The target is a DUF2470 domain-containing protein from Gemmatimonadota, possibly just one domain of it: MTTETTSALAPADVLAATRDFFLGDDRMVDAWVDTESDTHIAFCTFRGNLSVAAFPDPAGPDGTRIRVTTLREEGIVPRLLAYLALAHARPSNVGP

The starting binder is a nanobody: QVQLQESGGGLVQPGGSLRLSCAASGRTDGIILMSWFRQAPGKEREFVATALVVFDGEFYADSVQGRFTVSRDNAKNTVYLQMNSLKPEDTAVYYCAIDKIEDDGYLKYYWGQGTQVTVSS

Here is the predicted structure of the unmutated complex.
Amino acid sequence: MTTETTSALAPADVLAATRDFFLGDDRMVDAWVDTESDTHIAFCTFRGNLSVAAFPDPAGPDGTRIRVTTLREEGIVPRLLAYLALAHARPSNVGP
Amino acid sequence: QVQLQESGGGLVQPGGSLRLSCAASGRTDGIILMSWFRQAPGKEREFVATALVVFDGEFYADSVQGRFTVSRDNAKNTVYLQMNSLKPEDTAVYYCAIDKIEDDGYLKYYWGQGTQVTVSS
Repeated sequence: MTTETTSALAPADVLAATRDFFLGDDRMVDAWVDTESDTHIAFCTFRGNLSVAAFPDPAGPDGTRIRVTTLREEGIVPRLLAYLALAHARPSNVGP
Repeated sequence: QVQLQESGGGLVQPGGSLRLSCAASGRTDGIILMSWFRQAPGKEREFVATALVVFDGEFYADSVQGRFTVSRDNAKNTVYLQMNSLKPEDTAVYYCAIDKIEDDGYLKYYWGQGTQVTVSS
């Protein structure tokens, strides 16, 4: 399953918020980081995986394009997207 | 605190329809989505459907796509699951869940008690 959306957050902030969603204090799914780069973060779970890629999209409506790809974790996608949509309202919390 | 109250479960024949409801009450600010999960005996809990609250959007598991419809009534803080063309394999306890952002900014997940749906002749 692949889902695309946009964000007003910079790509690095999208990836940081994604990391916080999976690895923060209120963990929603047991997950661990598989791979990570300047443009993506991928997680493994017991049942499958989920990855988030974030790219600059200056011609787009919000400036950042987000692509979420998952194997068998479809229920997490809407939760992550809602979390990311609301993360722009917090003051910048660089890092942990 | 937030309370979830589920209703609408029961016994139905194959091919029949049933509508589940889940009402949220109490501290309902910060709810960002409402979801349905199900668990059959001896199986893991699985995702069924989600209705987004903060913007329009609906998500379905492949196994229910085209048969189930999730919707919500903002005035009542209620999510519905319309289940059509029910099959014996839809037999499970159906759980309502919400994601809520608390005052401290952390995401918290709340579960209902579940309602039994049985599809049999």

The site centres on a helical stretch of the target from Glu74 to Leu86, with the N-terminal strand, residues around Met28, and the loop residues Arg47 and Arg90 nearby. Numbering runs sequentially along each chain rather than following an antibody scheme. Structures and binding changes alike are computed, not measured, and reflect how a model judges each interface. The starting nanobody has no reliable modelled placement. Each design mutates the best design so far and is compared with it.

What do G57R in CDR2 and L107F in CDR3 do together?

Prediction: Binding is improved, and both mutations are kept. The nanobody now has a defined position. Arg57 hydrogen-bonds to the target's Thr3 and the backbone of Glu4, while Phe107 rests against its Met28, Tyr83 and Leu86. A long polar side chain suits an exposed strand, and a ring suits a hydrophobic patch, but their effects cannot be separated.

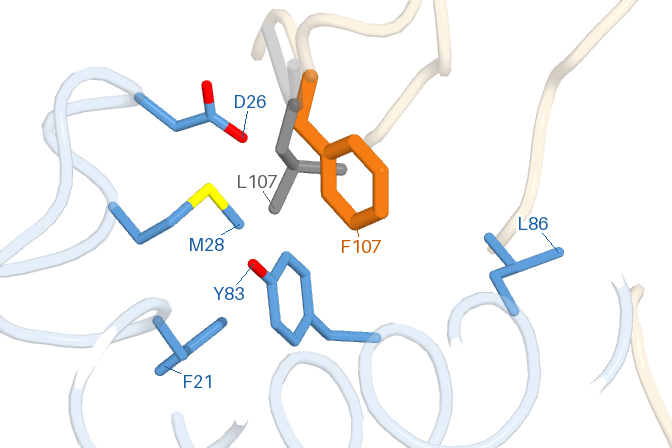
L107F near the target's Met28, Tyr83 and Leu86, with the old side chain gray, the new one orange and target residues blue. Only one of the repeated predictions is pictured each time, with dashes for its possible hydrogen bonds; only those that persist from model to model count as bonds in the text.

How does F107E fare?

Prediction: Binding is essentially unchanged, so Phe107 stays. Glutamate gives up the ring's contacts with the target's Met28, Tyr83 and Leu86 and finds no lasting partner. The contacts do not explain why this costs so little.

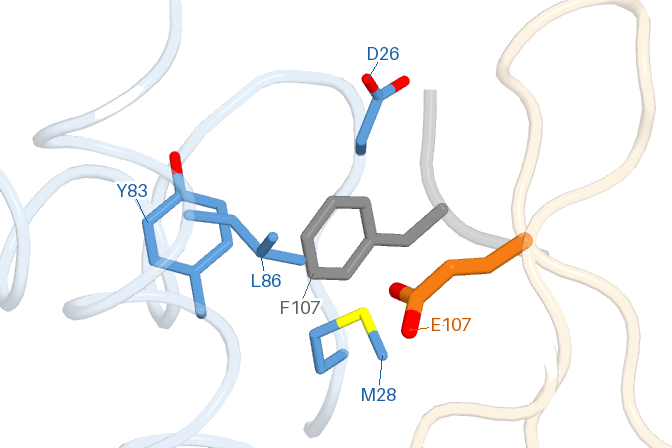
F107E with the target's Met28, Tyr83 and Leu86.

What happens with L33F in CDR1?

Prediction: This is a much poorer predicted binder. Leu33 lies against the target's Pro78 and Arg79, and with phenylalanine the complex has no reliable placement. The rigid ring may fit badly so close to the helix.

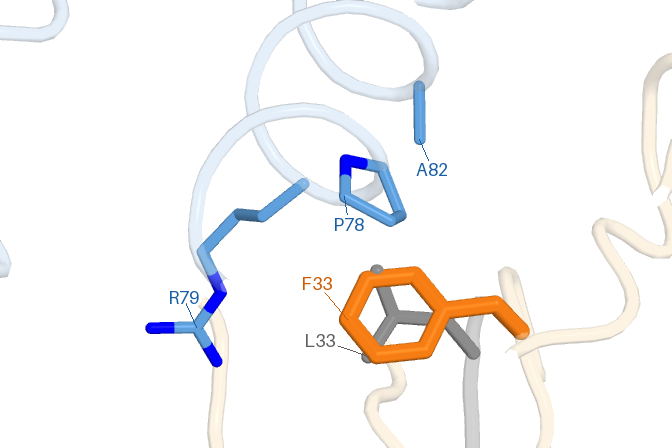
L33F beside the target's Pro78, Arg79 and Ala82.

What about D99S with F107Q, both in CDR3?

Prediction: Binding is greatly reduced, and the model cannot place the nanobody with confidence. Serine cannot replace Asp99's salt bridge to the target's Arg79, and glutamine removes the ring that covers Met28, Tyr83 and Leu86. Since F107E is tolerated, the salt bridge is the likelier cause, though D99S is not tested alone.

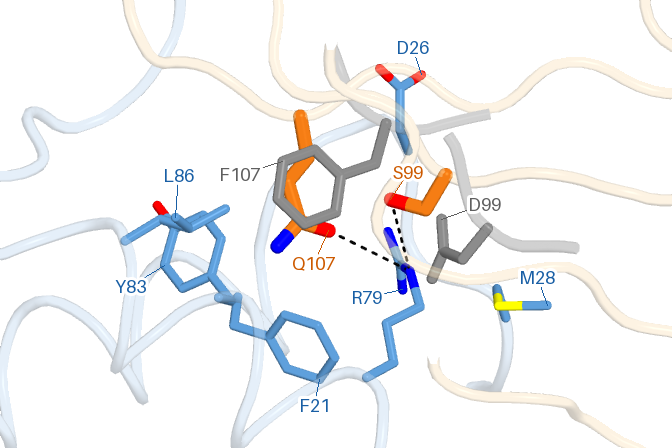
D99S and F107Q with the target's Met28, Arg79, Tyr83 and Leu86.

What does T50I in CDR2 do?

Prediction: Binding is sharply reduced. Thr50 sits against the target's Pro78, and isoleucine leaves no dependable complex. Its extra bulk, or the missing hydroxyl, may be responsible.

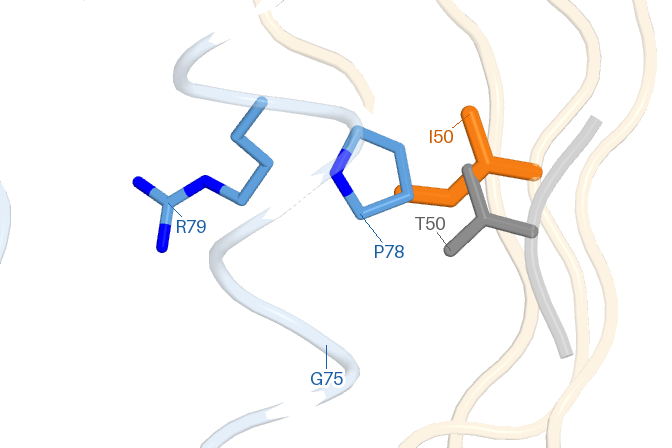
T50I near the target's Gly75, Pro78 and Arg79.

How does Y106G in CDR3 compare?

Prediction: Binding is about the same, and Tyr106 stays. Tyrosine leans on the target's Asp26, which glycine only grazes, and a backbone hydrogen bond between the binder's Arg45 and the target's Arg47 disappears. Neither contact seems to matter much here.

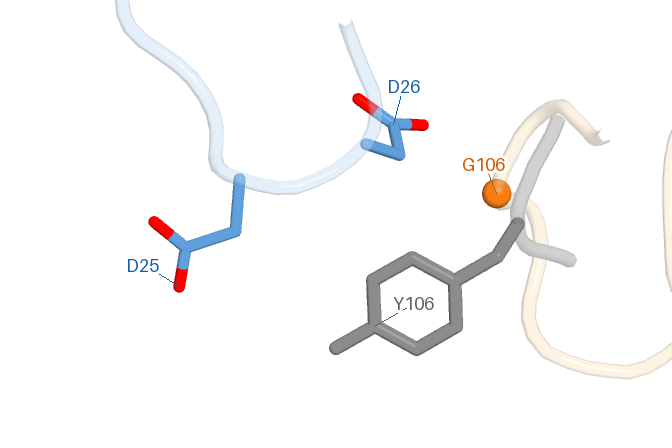
Y106G beside the target's Asp25 and Asp26.

What follows from L33I with Y106V?

Prediction: The pair makes a poorer predicted binder. Residue 33 trades the target's Pro78 for Ala82 while keeping Arg79. Val106 loses Asp26, and the hydrogen bond to the target's Arg47 goes again. Y106G tolerates similar losses, so isoleucine's different branching is a plausible but unproven cause.

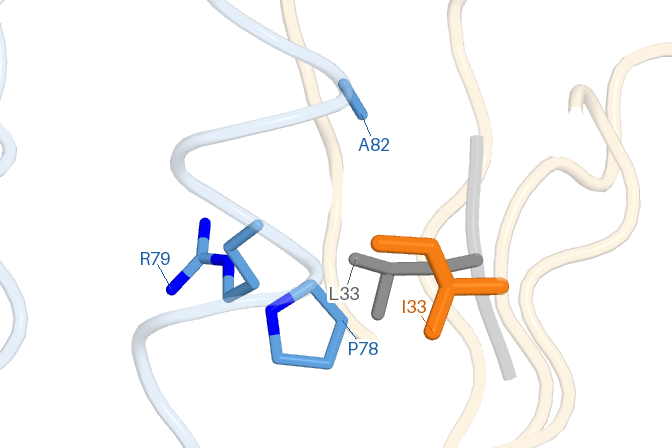
L33I with the target's Pro78, Arg79 and Ala82.

What is the effect of L52F in CDR2?

Prediction: Binding is improved, and Phe52 is carried forward. Leucine hardly reaches the target's Pro78 and Ala82, whereas phenylalanine packs against both and against Leu81. The larger ring appears to fill spare room along this hydrophobic face, although the binder's Phe59 gives up Leu81.

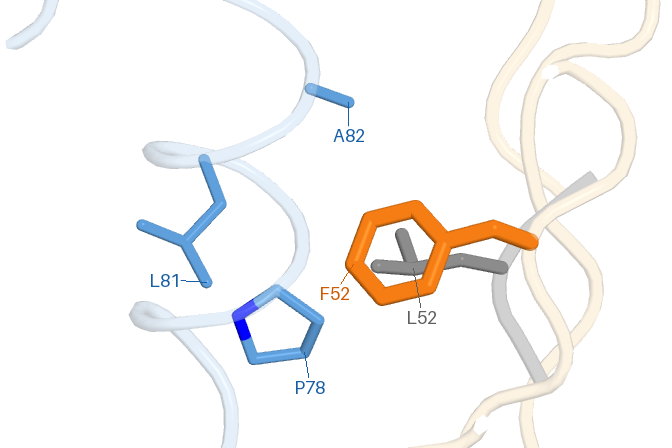
L52F with the target's Pro78, Leu81 and Ala82.

How does T50I behave with Phe52 present?

Prediction: It again gives a far poorer predicted binder. Threonine's contact with the target's Pro78 gives way to an uncertain placement, so the new neighbour does not rescue isoleucine.

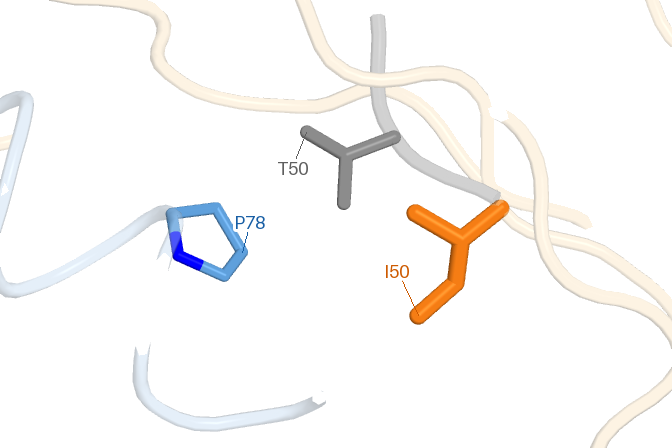
T50I beside the target's Pro78.

And T50K?

Prediction: Binding is greatly reduced, again without a trustworthy placement. Lysine puts a long, charged chain where threonine meets the target's Pro78. That both a hydrophobic and a charged replacement fare badly suggests limited room.

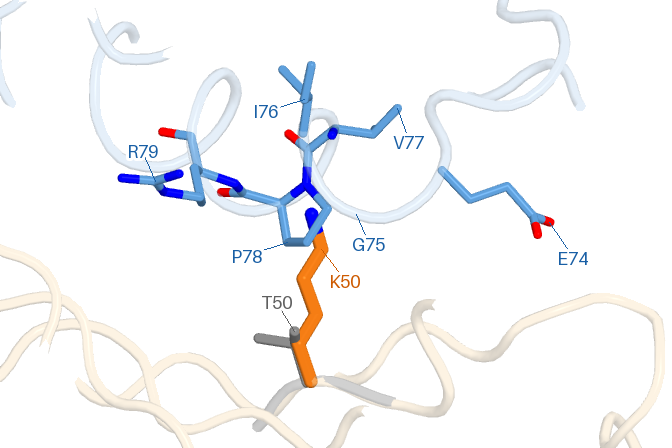
T50K, laid onto the earlier design's pose, near the target's Glu74 to Arg79.

What does I32V in CDR1 change?

Prediction: This is a better predicted binder, and Val32 is kept. Like isoleucine, valine touches the target's Leu86, but it adds Ala82. The binder's Val54 also gains Ala82, and its Phe55 gains Leu81. Removing one carbon may let both loops settle closer to the helix.

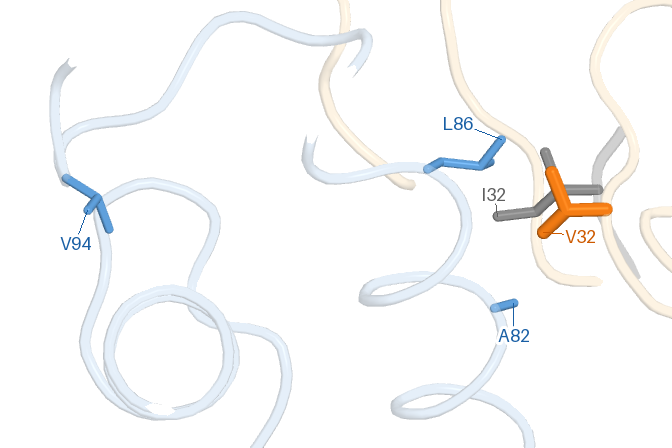
I32V with the target's Ala82 and Leu86.

How does F59N in CDR2 fare?

Prediction: Binding is reduced. Phe59 spans the target's Met1, Thr3, Val77 and Pro78, all of which the smaller, polar asparagine merely brushes. The binder's Asp62 gains contacts with Met1, but these apparently cannot replace the ring's broad surface.

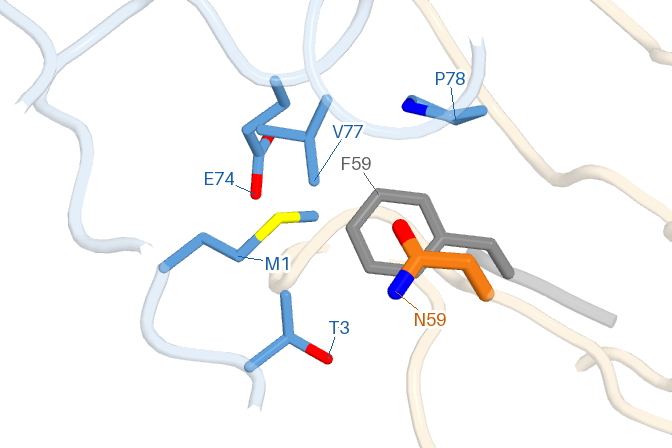
F59N with the target's Met1, Thr3, Val77 and Pro78.

What happens when F55H in CDR2 joins Y109N in CDR3?

Prediction: Binding is strongly reduced. Phe55 covers the target's Leu81 and Ala85, while the more polar histidine holds no stable contact. Asn109 hydrogen-bonds to Arg79 where tyrosine packs against it, and the binder's Val32 and Val54 lose Ala82. Lost hydrophobic cover may explain the drop, but neither mutation is isolated.

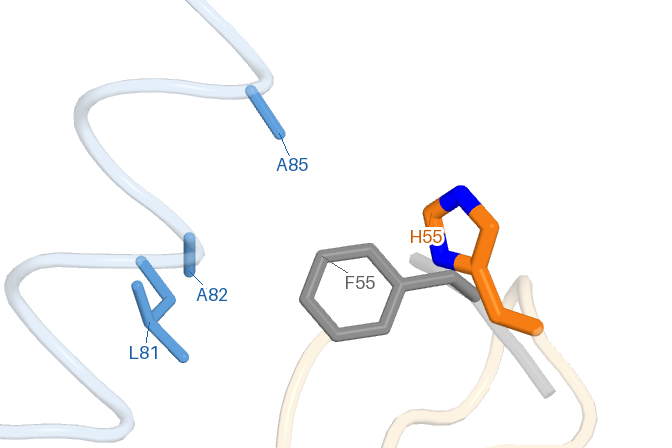
F55H near the target's Leu81, Ala82 and Ala85.

What about L33I with F59A?

Prediction: The result is a much poorer predicted binder. Ile33 keeps the target's Pro78 and Arg79 and adds Ala82, but Ala59 retains only a faint touch on Met1. Losing the ring is a likely contributor, as with F59N, though L33I may share the cost.

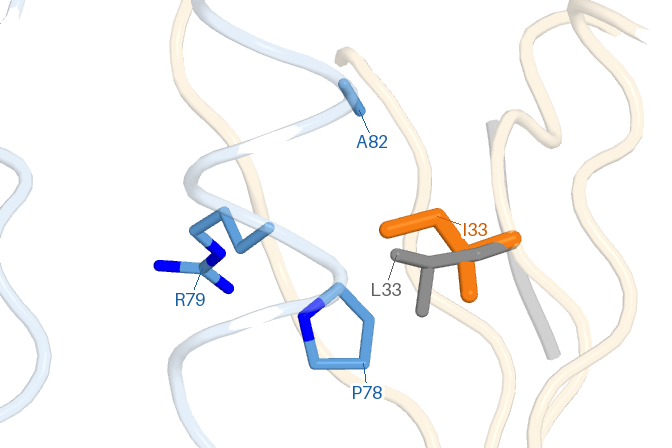
L33I with the target's Pro78, Arg79 and Ala82.

How do L33W and V54I, in CDR1 and CDR2, work out?

Prediction: Binding is greatly reduced. Trp33 keeps the target's Pro78 and Arg79 and adds a hydrogen bond to the Pro78 backbone, while Ile54 matches valine's contacts with Ala82 and Leu86. In CDR3, Gly105 loses its backbone hydrogen bond to the target's Arg90, and Phe107 leaves Met28. The added bulk may disturb that loop.

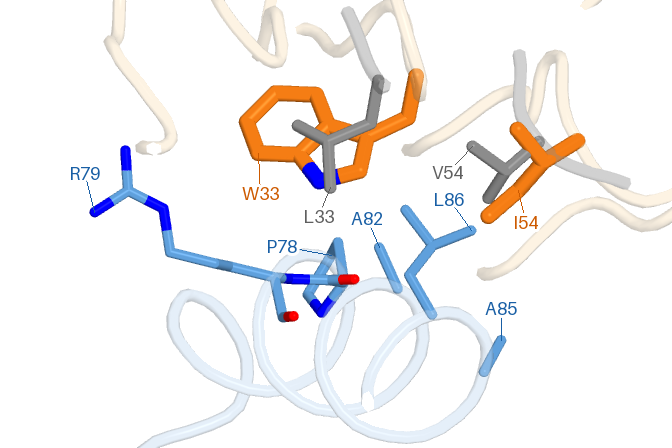
L33W and V54I with the target's Pro78, Arg79, Ala82 and Leu86.

What do F107I and Y109W do together?

Prediction: They make a poorer predicted binder. Ile107 keeps the target's Met28 but loses Tyr83 and Leu86, while Trp109 lies against Arg79 as tyrosine does. The binder's Val32, Val54 and Phe55 also shed helix contacts, suggesting a looser fit overall.

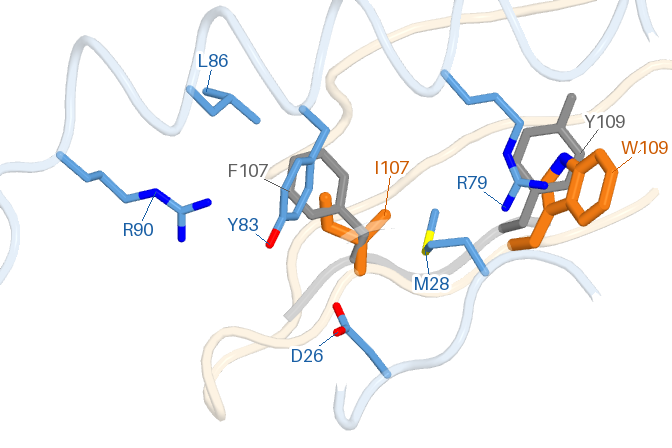
F107I and Y109W with the target's Met28, Arg79, Tyr83 and Leu86.

How does V54F with Y106N compare?

Prediction: Binding is reduced. Val54 nestles against the target's Ala82 and Leu86, and Tyr106 against Asp26, but neither replacement keeps a steady contact. Given the earlier tolerance of Y106G, an oversized ring at 54 is the more plausible cause.

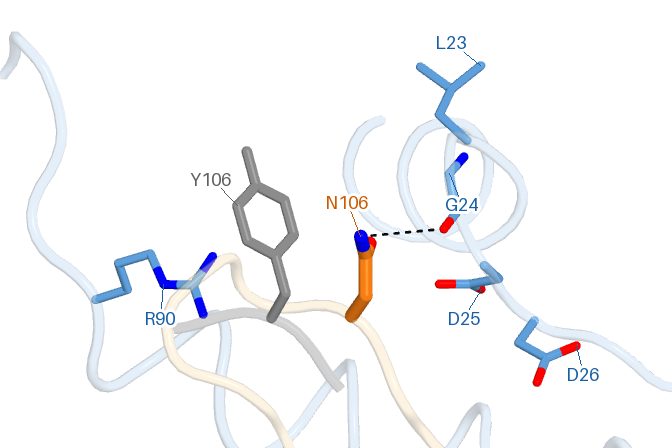
Y106N near the target's Asp25, Asp26 and Arg90.

What is the effect of I101P with Y109R, both in CDR3?

Prediction: Binding is improved, and both are kept. Residue 101 moves from grazing the target's Arg90 to grazing Leu86. Arg109 takes over tyrosine's packing on Arg79, despite their like charges. The binder's Asp99 adds packing on Arg79, Tyr106 reaches Met28, and Leu33 replaces Val32 on Ala82, although Gly105 loses its bond to Arg90. Proline may stiffen the loop in a useful shape, but neither mutation can be credited alone.

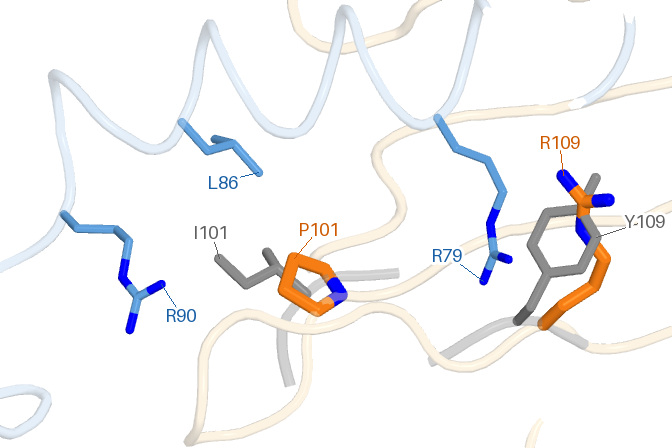
I101P and Y109R with the target's Arg79, Leu86 and Arg90.

What does F107M do?

Prediction: Binding is reduced. Phe107 now touches the target's Met28, Arg79, Ala82, Tyr83 and Leu86, with a backbone hydrogen bond to Arg79. Flexible methionine holds none of these steadily, and the nanobody shifts. The ring seems to matter more in this setting than when F107E was tried.

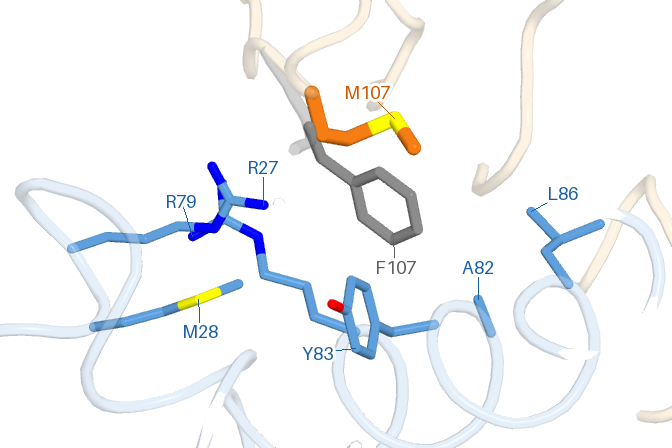
F107M with the target's Met28, Arg79, Ala82, Tyr83 and Leu86.

The best design overall carries I32V, L52F, G57R, I101P, L107F and Y109R. It is a far better predicted binder than the start, with a confidently modelled interface: QVQLQESGGGLVQPGGSLRLSCAASGRTDGIVLMSWFRQAPGKEREFVATAFVVFDREFYADSVQGRFTVSRDNAKNTVYLQMNSLKPEDTAVYYCAIDKPEDDGYFKRYWGQGTQVTVSS

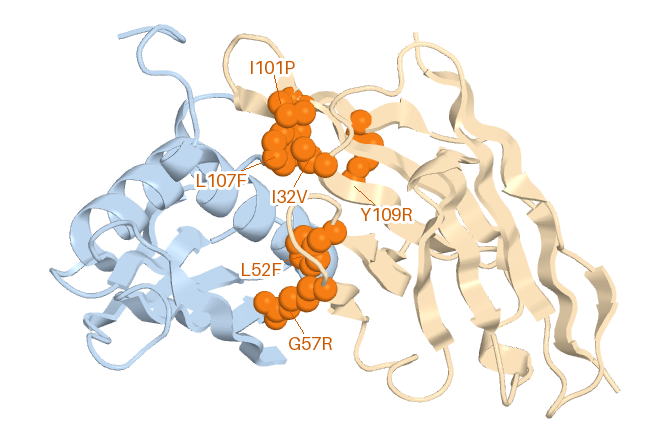
The final complex, with the target pale blue, the binder pale orange and the side chains that differ from the start as orange spheres.

The predictions favor closely fitted hydrophobic cover of the target's helix from Pro78 to Leu86. On the binder, that means phenylalanine at 52 and 59, probably at 55, and in the final loop arrangement at 107, with compact Val32, Thr50 and Val54 and with Leu33 left as it is. Polar contacts complete the modelled interface: Asp99 pairs with the target's Arg79, Arg57 bonds to its N-terminal strand, and framework Glu44 pairs with its Arg47, though none is tested alone. Position 106 appears more forgiving, at least early on.

The predictions argue against extra bulk at 33 and 50, and possibly 54, against small replacements for Phe59, and tentatively against removing the charge at 99. Here a side chain's fit with its neighbours appears to matter more than an added hydrogen bond.